# Tuning a minibinder against ATP synthase subunit delta

A protein surface that mixes hydrocarbon with charge poses two problems: a binder must cover the nonpolar side chains, and it must leave their polar neighbors with water or a suitable partner. The site considered here, on ATP synthase subunit delta from Dellaglioa, was such a surface, with helical leucines and valines lying among amides, acids and lysine. All structures and binding effects described below were computed, and however plausible, none was measured.

Target sequence: MKLDKATVANRYGEAIFEIAEEQGNIVAFSEELEELRQVFLANPQLSDVLVGAQLNLIEKQGLIKVLLKDASPIIANVIQMVFDYGRMGDMVGIIEEFERLCDVKEKVVHATVTTAIKLDDDQLEKLSAKFAERIGANKIVFNNIIDEKIIGGVVIEANNQIFDGSISSKINKVKRLLANQ

Starting binder, 68 residues: MTIIERLKKYIDQAKEIPAAKRMNVQVLVEFYMIYAGKDPAKAESFAQILKDLAEKDPDYGEIYRRAQ

Predicted starting complex, target first:
């Protein structure tokens, strides 16, 4: 039975994360896996040729040898196992699930902040600190998006929730209060 | 010795370059070597990707320069 991609990513990502926790190696594993993710993203055909029939086994093993060369024993075993089961198309998803679990463990929240003008690094740092305190996170990593329609203030989207502090939203609330009088 | 063969030989000596970039060079070299005998145009496309990276990114540029 062939598992779907989300299930494979969840199972393998969780397994790797549990091993990393038990060995106290979360940071080292995260660094190795991010390096591997960057290589797969830079070479989009890599997973396809490793899974498909275009290359023979010797040629695929040549590519696998490159990926294994500087890998720690546990990560090398993971790479080899994913290859042997024909799941290299899932490698990026597996790594991203591991990284998600790392973020959950470390209370790191990735958020989108929408502003009328681009925030500089100092403004983002101050906003990150205040928002992290508000939601009980240790760290916020913002992606700043510009939307002139909000007029001013910020809209933050994190953990499938929206925190709308925009001037346009406040004006709309006042308009609704006046209309309902 | 071709530039590609020298890259294969010398990449391990470039430890100051980020590991992901060193691995990416090795992947591109391996793709080149795989296709060199069966699809030379495709092999050259991988060599061109390496050259293009070397022109745009100082880390790839340093690796490429050492292999020249």
């Amino acid at each position: 039975m062939k598992l779907d991609k989300a299930t494979v990513a969840n199972r393998y990502g969780e397994a790797i994360f549990e091993i990393a926790e038990e060995q106290g190696n979360i940071v080292a594993f995260s660094e190795e896996l991010e390096e591997l993710r960057q290589v797969f993203l830079a070479n989009p055909q890599l997973s396809d040729v490793l899974v498909g029939a275009q290359l023979n086994l010797i040629e695929k093993q040549g590519l696998i040898k490159v990926l294994l060369k500087d890998a720690s024993p546990i990560i090398a075993n993971v790479i080899q196992m994913v290859f042997d089961y024909g799941r290299m198309g899932d490698m990026v998803g597996i790594i991203e699930e591991f990284e998600r679990l790392c973020d959950v463990k470390e209370k790191v929240v990735h958020a989108t902040v929408t502003t009328a003008i681009k925030l500089d690094d100092d403004q983002l740092e101050k906003l990150s600190a205040k928002f992290a305190e508000r939601i009980g996170a240790n760290k916020i990593v913002f992606n700043n998006i510009i939307d002139e329609k909000i007029i001013g203030g910020v809209v933050i989207e994190a953990n499938n929730q929206i925190f709308d502090g925009s001037i346009s939203s406040k004006i709309n609330k006042v308009k609704r209060l006046l209309a309902n009088q | 010795m071709t530039i590609i063969e020298r890259l294969k030989k010398y990449i391990d000596q470039a430890k100051e370059i980020p590991a992901a970039k060193r691995m990416n060079v090795q992947v591109l070299v391996e793709f080149y070597m795989i296709y060199a005998g069966k699809d030379p145009a495709k092999a050259e496309s991988f060599a061109q990707i390496l050259k293009d990276l070397a022109e745009k990114d100082p880390d790839y540029g340093e690796i490429y320069r050492r292999a020249q």

The binder initially engaged the site mainly through helix 2. Its M23, V27, E30, F31 and I34 covered a patch that included target V39, L46, V49, L55, L63, V66 and L67. Binder N24 hydrogen-bonded to target N43, while binder D12, R22 and K38 formed salt bridges with target K69, D70 and E59, respectively.

Each step edited the parent sequence, meaning the best design up to that point, and was compared with it.

## Step 1: A20P+M23F+F31M+K38R

A20P+M23F+F31M+K38R was predicted to reduce affinity sharply. No reliable complex emerged, so the new contacts were unknown. In the parent, binder M23 had covered target V39 and L67, and binder F31 had rested against target Q45, L46, V49 and L63. Reshaping both may have spoiled the fit, but proline could also have distorted helix 2, and the loop edit altered the partner of target E59.

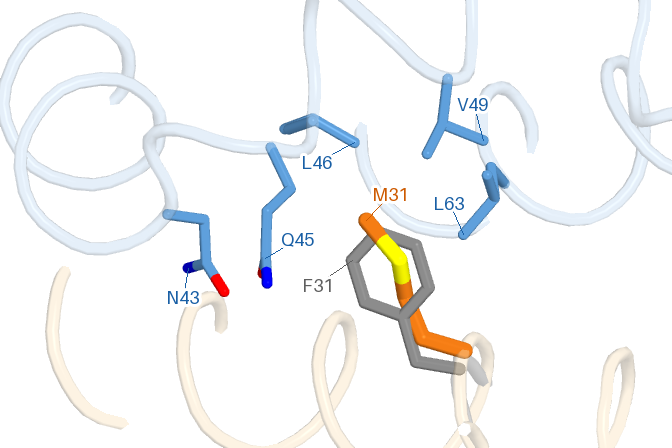
F31M near target Q45, L46, V49 and L63, with the old side chain in gray, the new one in orange and target residues in blue. Here and below, any dashes link polar atoms that lie close in one sampled model; the text follows the consensus of the predictions, so the two can differ.

## Step 2: A20Y+I49R

A20Y+I49R strengthened predicted binding. On helix 2, tyrosine kept alanine's contacts with target E35 and Q38 while offering a larger surface. On helix 3, isoleucine had lacked a steady partner, whereas arginine hydrogen-bonded to target N43 and the backbone of A42. Its length and hydrogen-bond donors plausibly suited this polar edge. Binder Y35 also gained contact with target L55. Neither edit could be credited alone, and both entered the parent sequence.

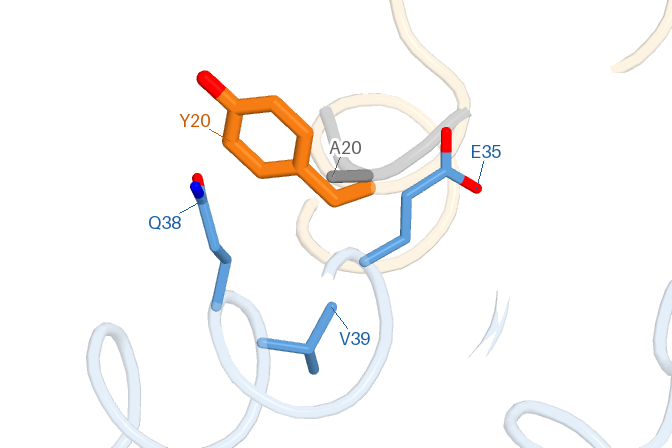
A20Y beside target E35, Q38 and V39.

## Step 3: V27E+F31V+K42A+F46W

With V27E+F31V+K42A+F46W, the modelled complex was much weaker, and its geometry was uncertain. Binder V27 had sat loosely over a largely nonpolar area including target V39, L46 and L63, where burying a carboxylate would probably be costly. Valine at 31 also offered far less covering surface than phenylalanine. The helix 3 edits, at positions with little or no target contact, could not be judged separately.

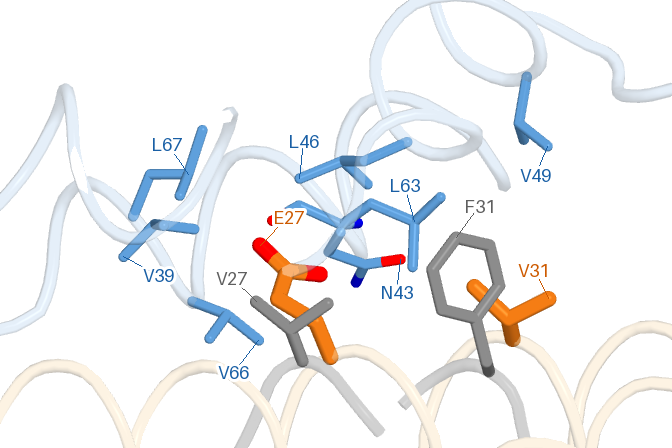
V27E and F31V among target V39, L46, V49, L63, V66 and L67.

## Step 4: M23R+R49I

Predicted affinity after M23R+R49I stood far below that of the parent sequence. Arginine at binder position 23 still touched target V39 and reached V66 and K69, hydrogen-bonding to the latter's backbone, but it gave up methionine's contact with L67. Restoring isoleucine at 49 removed the hydrogen bonds to target A42 and N43. Binder R22 also lost its salt bridge with target D70, which now lay near the like-charged binder D12. The new contacts apparently could not offset these costs.

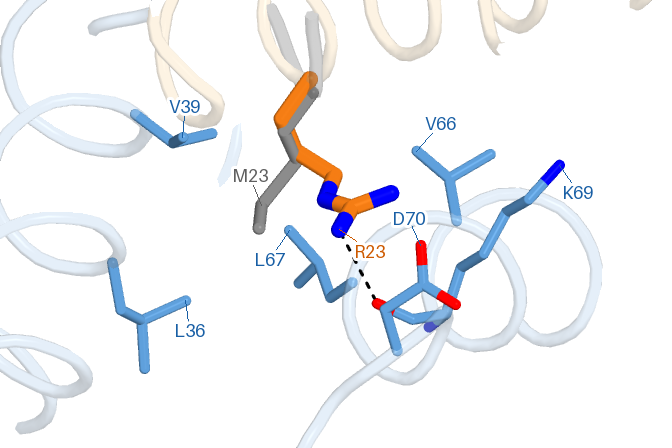
M23R near target V39, V66, L67 and K69.

## Step 5: N24K

After N24K, the binder was expected to bind far more loosely. This lone helix 2 edit replaced the hydrogen-bond partner of target N43 and left no dependable pose. Asparagine is compact and can both donate and accept hydrogen bonds, so the longer, charged lysine probably fitted this spot poorly.

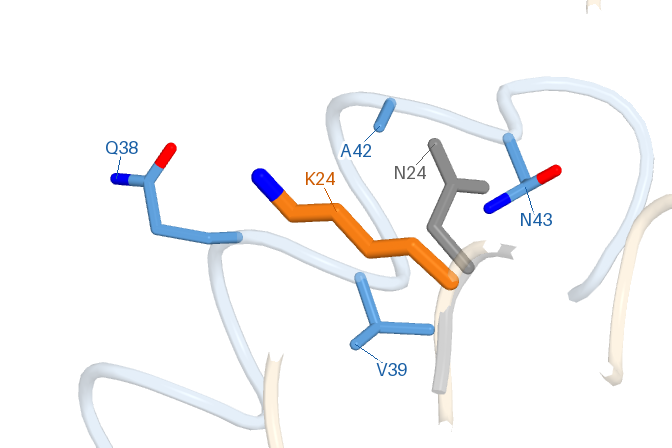
N24K beside target V39, A42 and N43.

## Step 6: E30Y+K38N

After E30Y+K38N, computed affinity was lower. Binder E30 had lain across target G62, L63 and V66. Tyrosine added a hydrogen bond to the backbone of target E59 but lost V66, while asparagine in the binder's loop gave up the E59 salt bridge. Binder Q26, I34 and Y35 also lost contacts, suggesting a disturbance along helix 2.

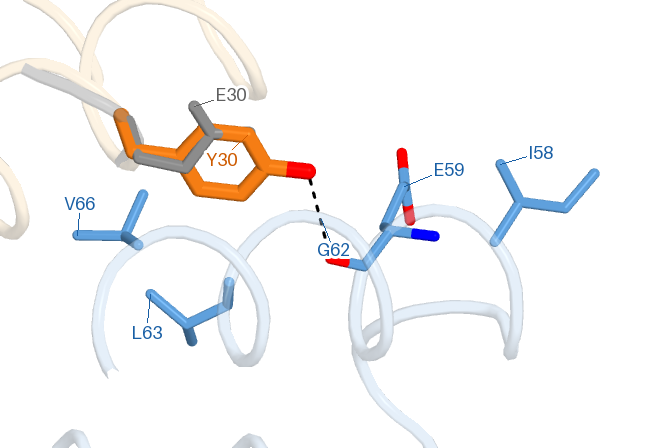
E30Y near target E59, G62, L63 and V66.

## Step 7: Q26R

Q26R was predicted to enhance affinity. The binder's glutamine, on helix 2, had touched target V66 and hydrogen-bonded to K69. Arginine lay against both and formed a salt bridge with target D70. Both parts of the side chain seemed useful: the hydrocarbon stem covered nonpolar surface, and the positive tip reached an acid. Q26R was carried forward.

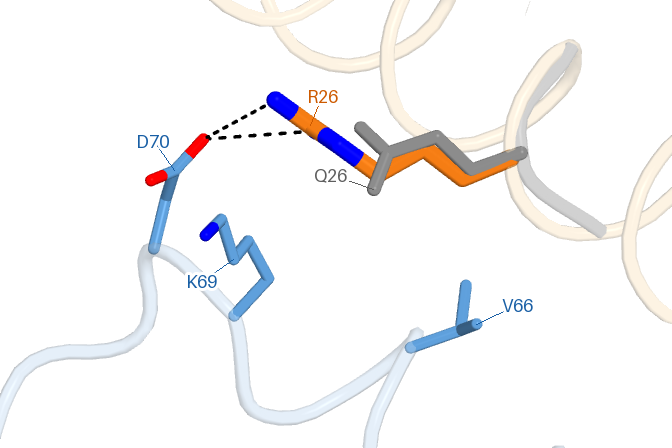
Q26R beside target V66, K69 and D70.

## Step 8: M23F+R26I+E30T+F31I

M23F+R26I+E30T+F31I greatly weakened predicted binding, and the binder could not be placed with confidence. Isoleucine at 26 could not supply a salt bridge to target D70, and positions 23, 30 and 31 all changed shape over the nonpolar patch. Isoleucine and threonine also branch close to the backbone, which may have hindered their fit on helix 2.

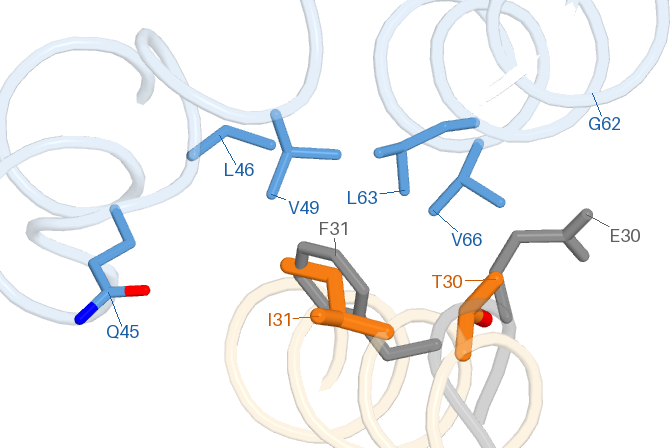
F31I and E30T near target L46, V49, G62, L63 and V66.

## Step 9: E30D+K38R

When E30D+K38R was introduced, the predicted complex was much weaker. Both charges were conserved, and binder R38 kept the salt bridge with target E59. The shorter D30, however, touched only target L63, losing G62 and V66. Binder Y35 left target L55, while binder F46 settled against target Q45. Lost reach at 30 was a plausible cause, though the pair did not isolate it.

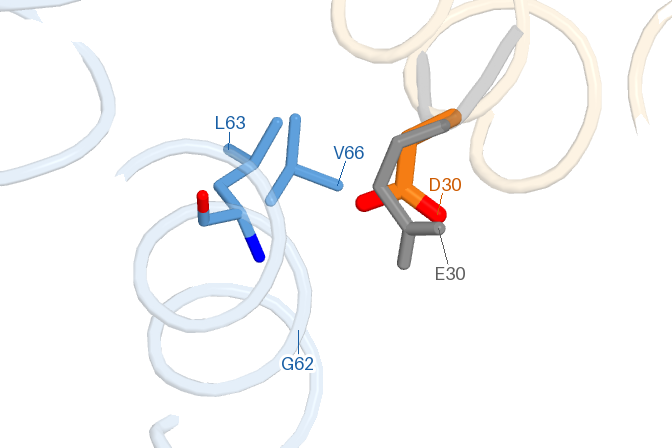
E30D beside target G62, L63 and V66.

## Step 10: E30Q

Computed affinity after E30Q stood about level with that of the parent sequence, which was retained. Glutamine preserved the contacts with target G62, L63 and V66. Since it resembles glutamate in length and shape, the negative charge appeared dispensable here.

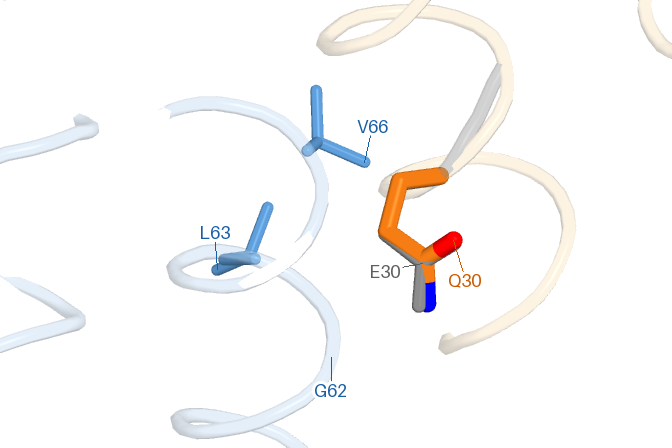
E30Q beside target G62, L63 and V66.

## Step 11: R26K+K38F+K42R+F46L

After R26K+K38F+K42R+F46L, the binder was expected to bind much more loosely, with no trustworthy pose. Phenylalanine at 38 could not form a salt bridge with target E59, and lysine at 26 might not have matched arginine's reach to target D70. The helix 3 positions had made little or no contact, but their role could not be excluded.

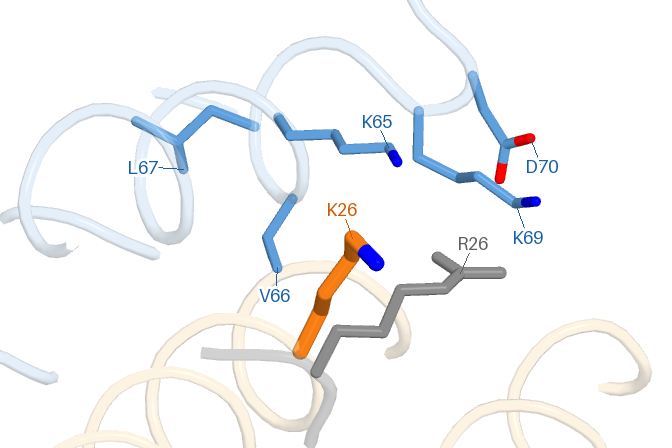
R26K near target V66, K69 and D70, with the variant laid onto the parent's pose.

## Step 12: A41E

After A41E, predicted affinity was essentially the same. Neither side chain at this helix 3 position made steady contact with the target, so the added charge presumably had little to act on. The edit was not kept.

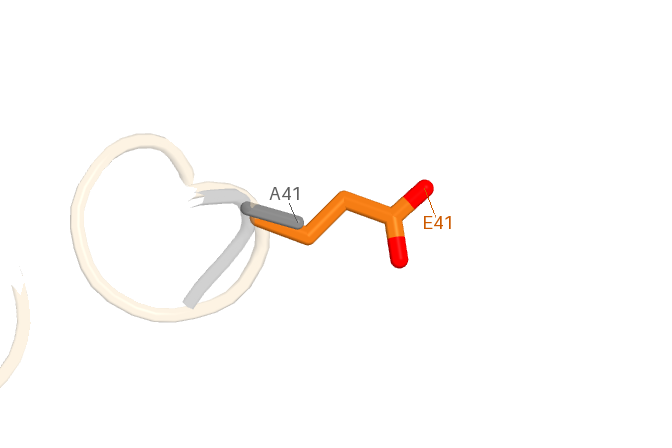
A41E, with no target residue close enough to be drawn.

## Step 13: E30L

E30L was predicted to be strongly affinity-reducing. The binder's leucine kept target G62 and L63 but lost V66, so a more hydrophobic residue actually covered less of the patch. Together with the glutamine, aspartate and tyrosine variants, this suggested that position 30 favored a slender, polar-tipped side chain able to span G62 to V66.

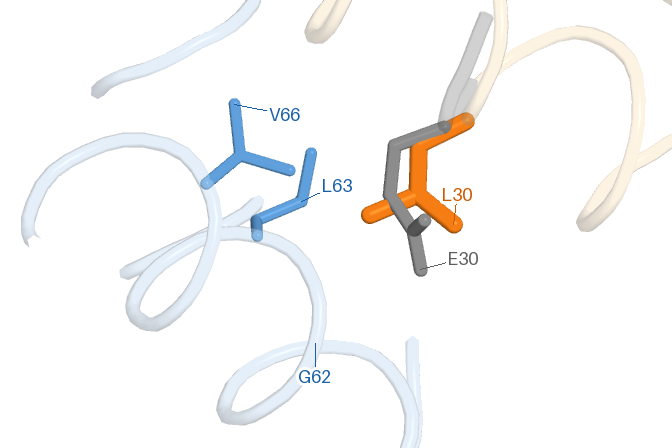
E30L beside target G62, L63 and V66.

## Step 14: R26T+F46M

R26T+F46M weakened modelled binding. Threonine only grazed target V66, losing arginine's contact with K69 and its salt bridge with D70. Binder D12 also lost its pairing with target K69. Methionine at 46 brushed target Q45 much as phenylalanine had, making position 26 the likelier cause.

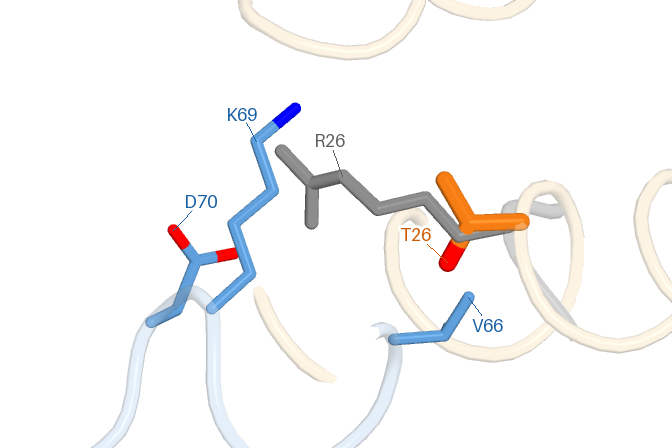
R26T near target V66, K69 and D70.

## Step 15: K38Y+F46Y

With K38Y+F46Y, the predicted complex was far weaker, and no convincing arrangement was found. Tyrosine in the binder's loop removed the positive partner of target E59, while the other edit added a hydroxyl near target Q45. Loss of the salt bridge was a reasonable suspect, but an unproven one.

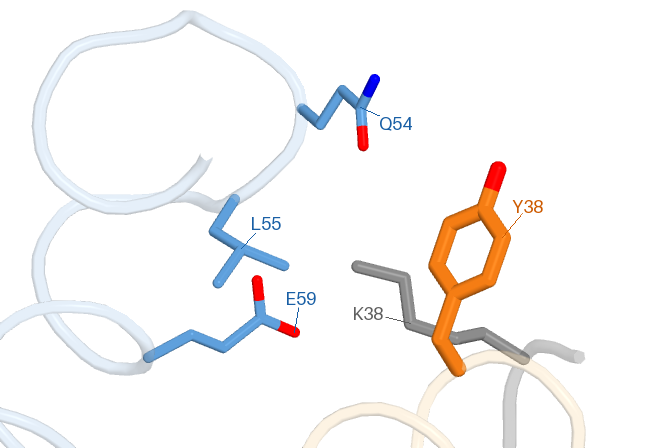
K38Y near target Q54, L55 and E59, with the variant laid onto the parent's pose.

## Step 16: Y10L+Q13E+A19G+R65K

Predicted affinity after Y10L+Q13E+A19G+R65K stood above that of the parent sequence. Binder positions 10 and 13 on helix 1 and 65 on helix 4 had no steady target contact before or after. Position 19 on helix 2 still only skimmed target E35, and binder D12 lost its salt bridge with target K69. The contacts did not explain the gain. All these edits were carried forward together.

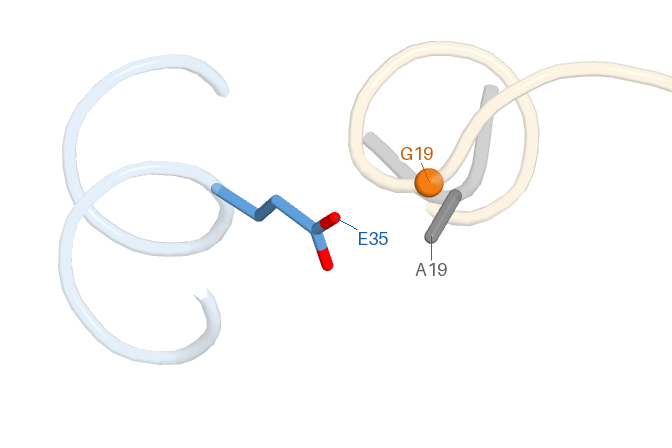
A19G near target E35.

## Step 17: N24Q+R26K+E30D+F46L

After N24Q+R26K+E30D+F46L, the binder was expected to bind far more loosely. It adopted a different pose. Binder position 24 moved from target N43 to G62, L63 and V66, while position 30 made the opposite move. Position 26 left target V66, K69 and D70 to graze N43, and position 46 drifted from target Q45 toward D70. Individually conservative edits had apparently combined to undo the original fit.

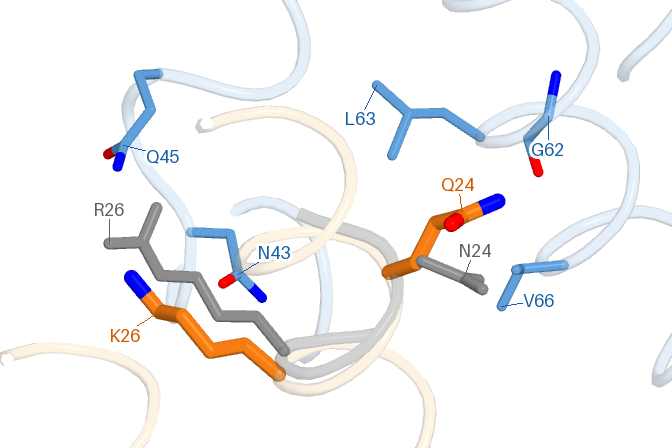
N24Q and R26K near target N43, G62, L63 and V66, with the old binder laid onto the new pose.

## The resulting design

The best design came from step 16 and carried Y10L+Q13E+A19G+A20Y+Q26R+I49R+R65K. It was predicted to bind far better than the starting binder, with a confidently modelled interface.

Final sequence: MTIIERLKKLIDEAKEIPGYKRMNVRVLVEFYMIYAGKDPAKAESFAQRLKDLAEKDPDYGEIYKRAQ

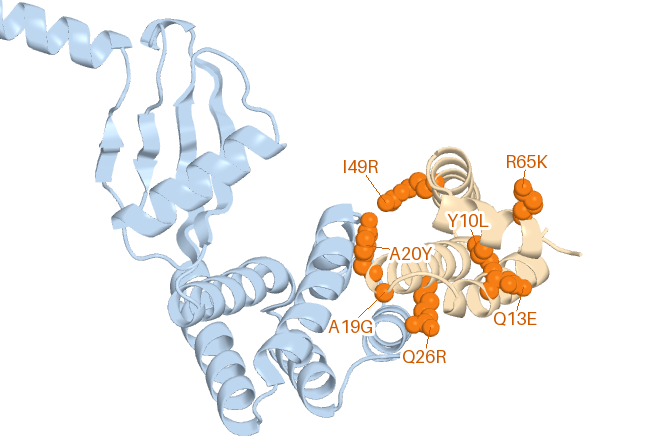
The final complex, with the target in pale blue, the binder in pale orange and side chains that differ from the start as orange spheres.

## What this target wants from a binder

The predictions favored a helix that covered the nonpolar patch: binder M23 against target V39 and L67, F31 against L46, V49 and L63, and I34 and Y35 against L55. Position 30 did best with glutamate or glutamine lying across target G62, L63 and V66.

Around that patch, they favored the compact binder N24 at target N43, positive binder R22 and R26 at target D70, and binder K38 at target E59. Binder Y20, against target E35, Q38 and V39, and binder R49, hydrogen-bonded to target A42 and N43, helped as a pair.

The clearest edits to avoid were lysine at 24 and leucine at 30. Combinations that put charge at 23 or 27, replaced F31 or K38, or shortened 26 or 30 also fared poorly, although individual blame remained uncertain. Overall, the predictions favored preserving side-chain shape over the central patch and using long polar side chains to reach partners at its edges.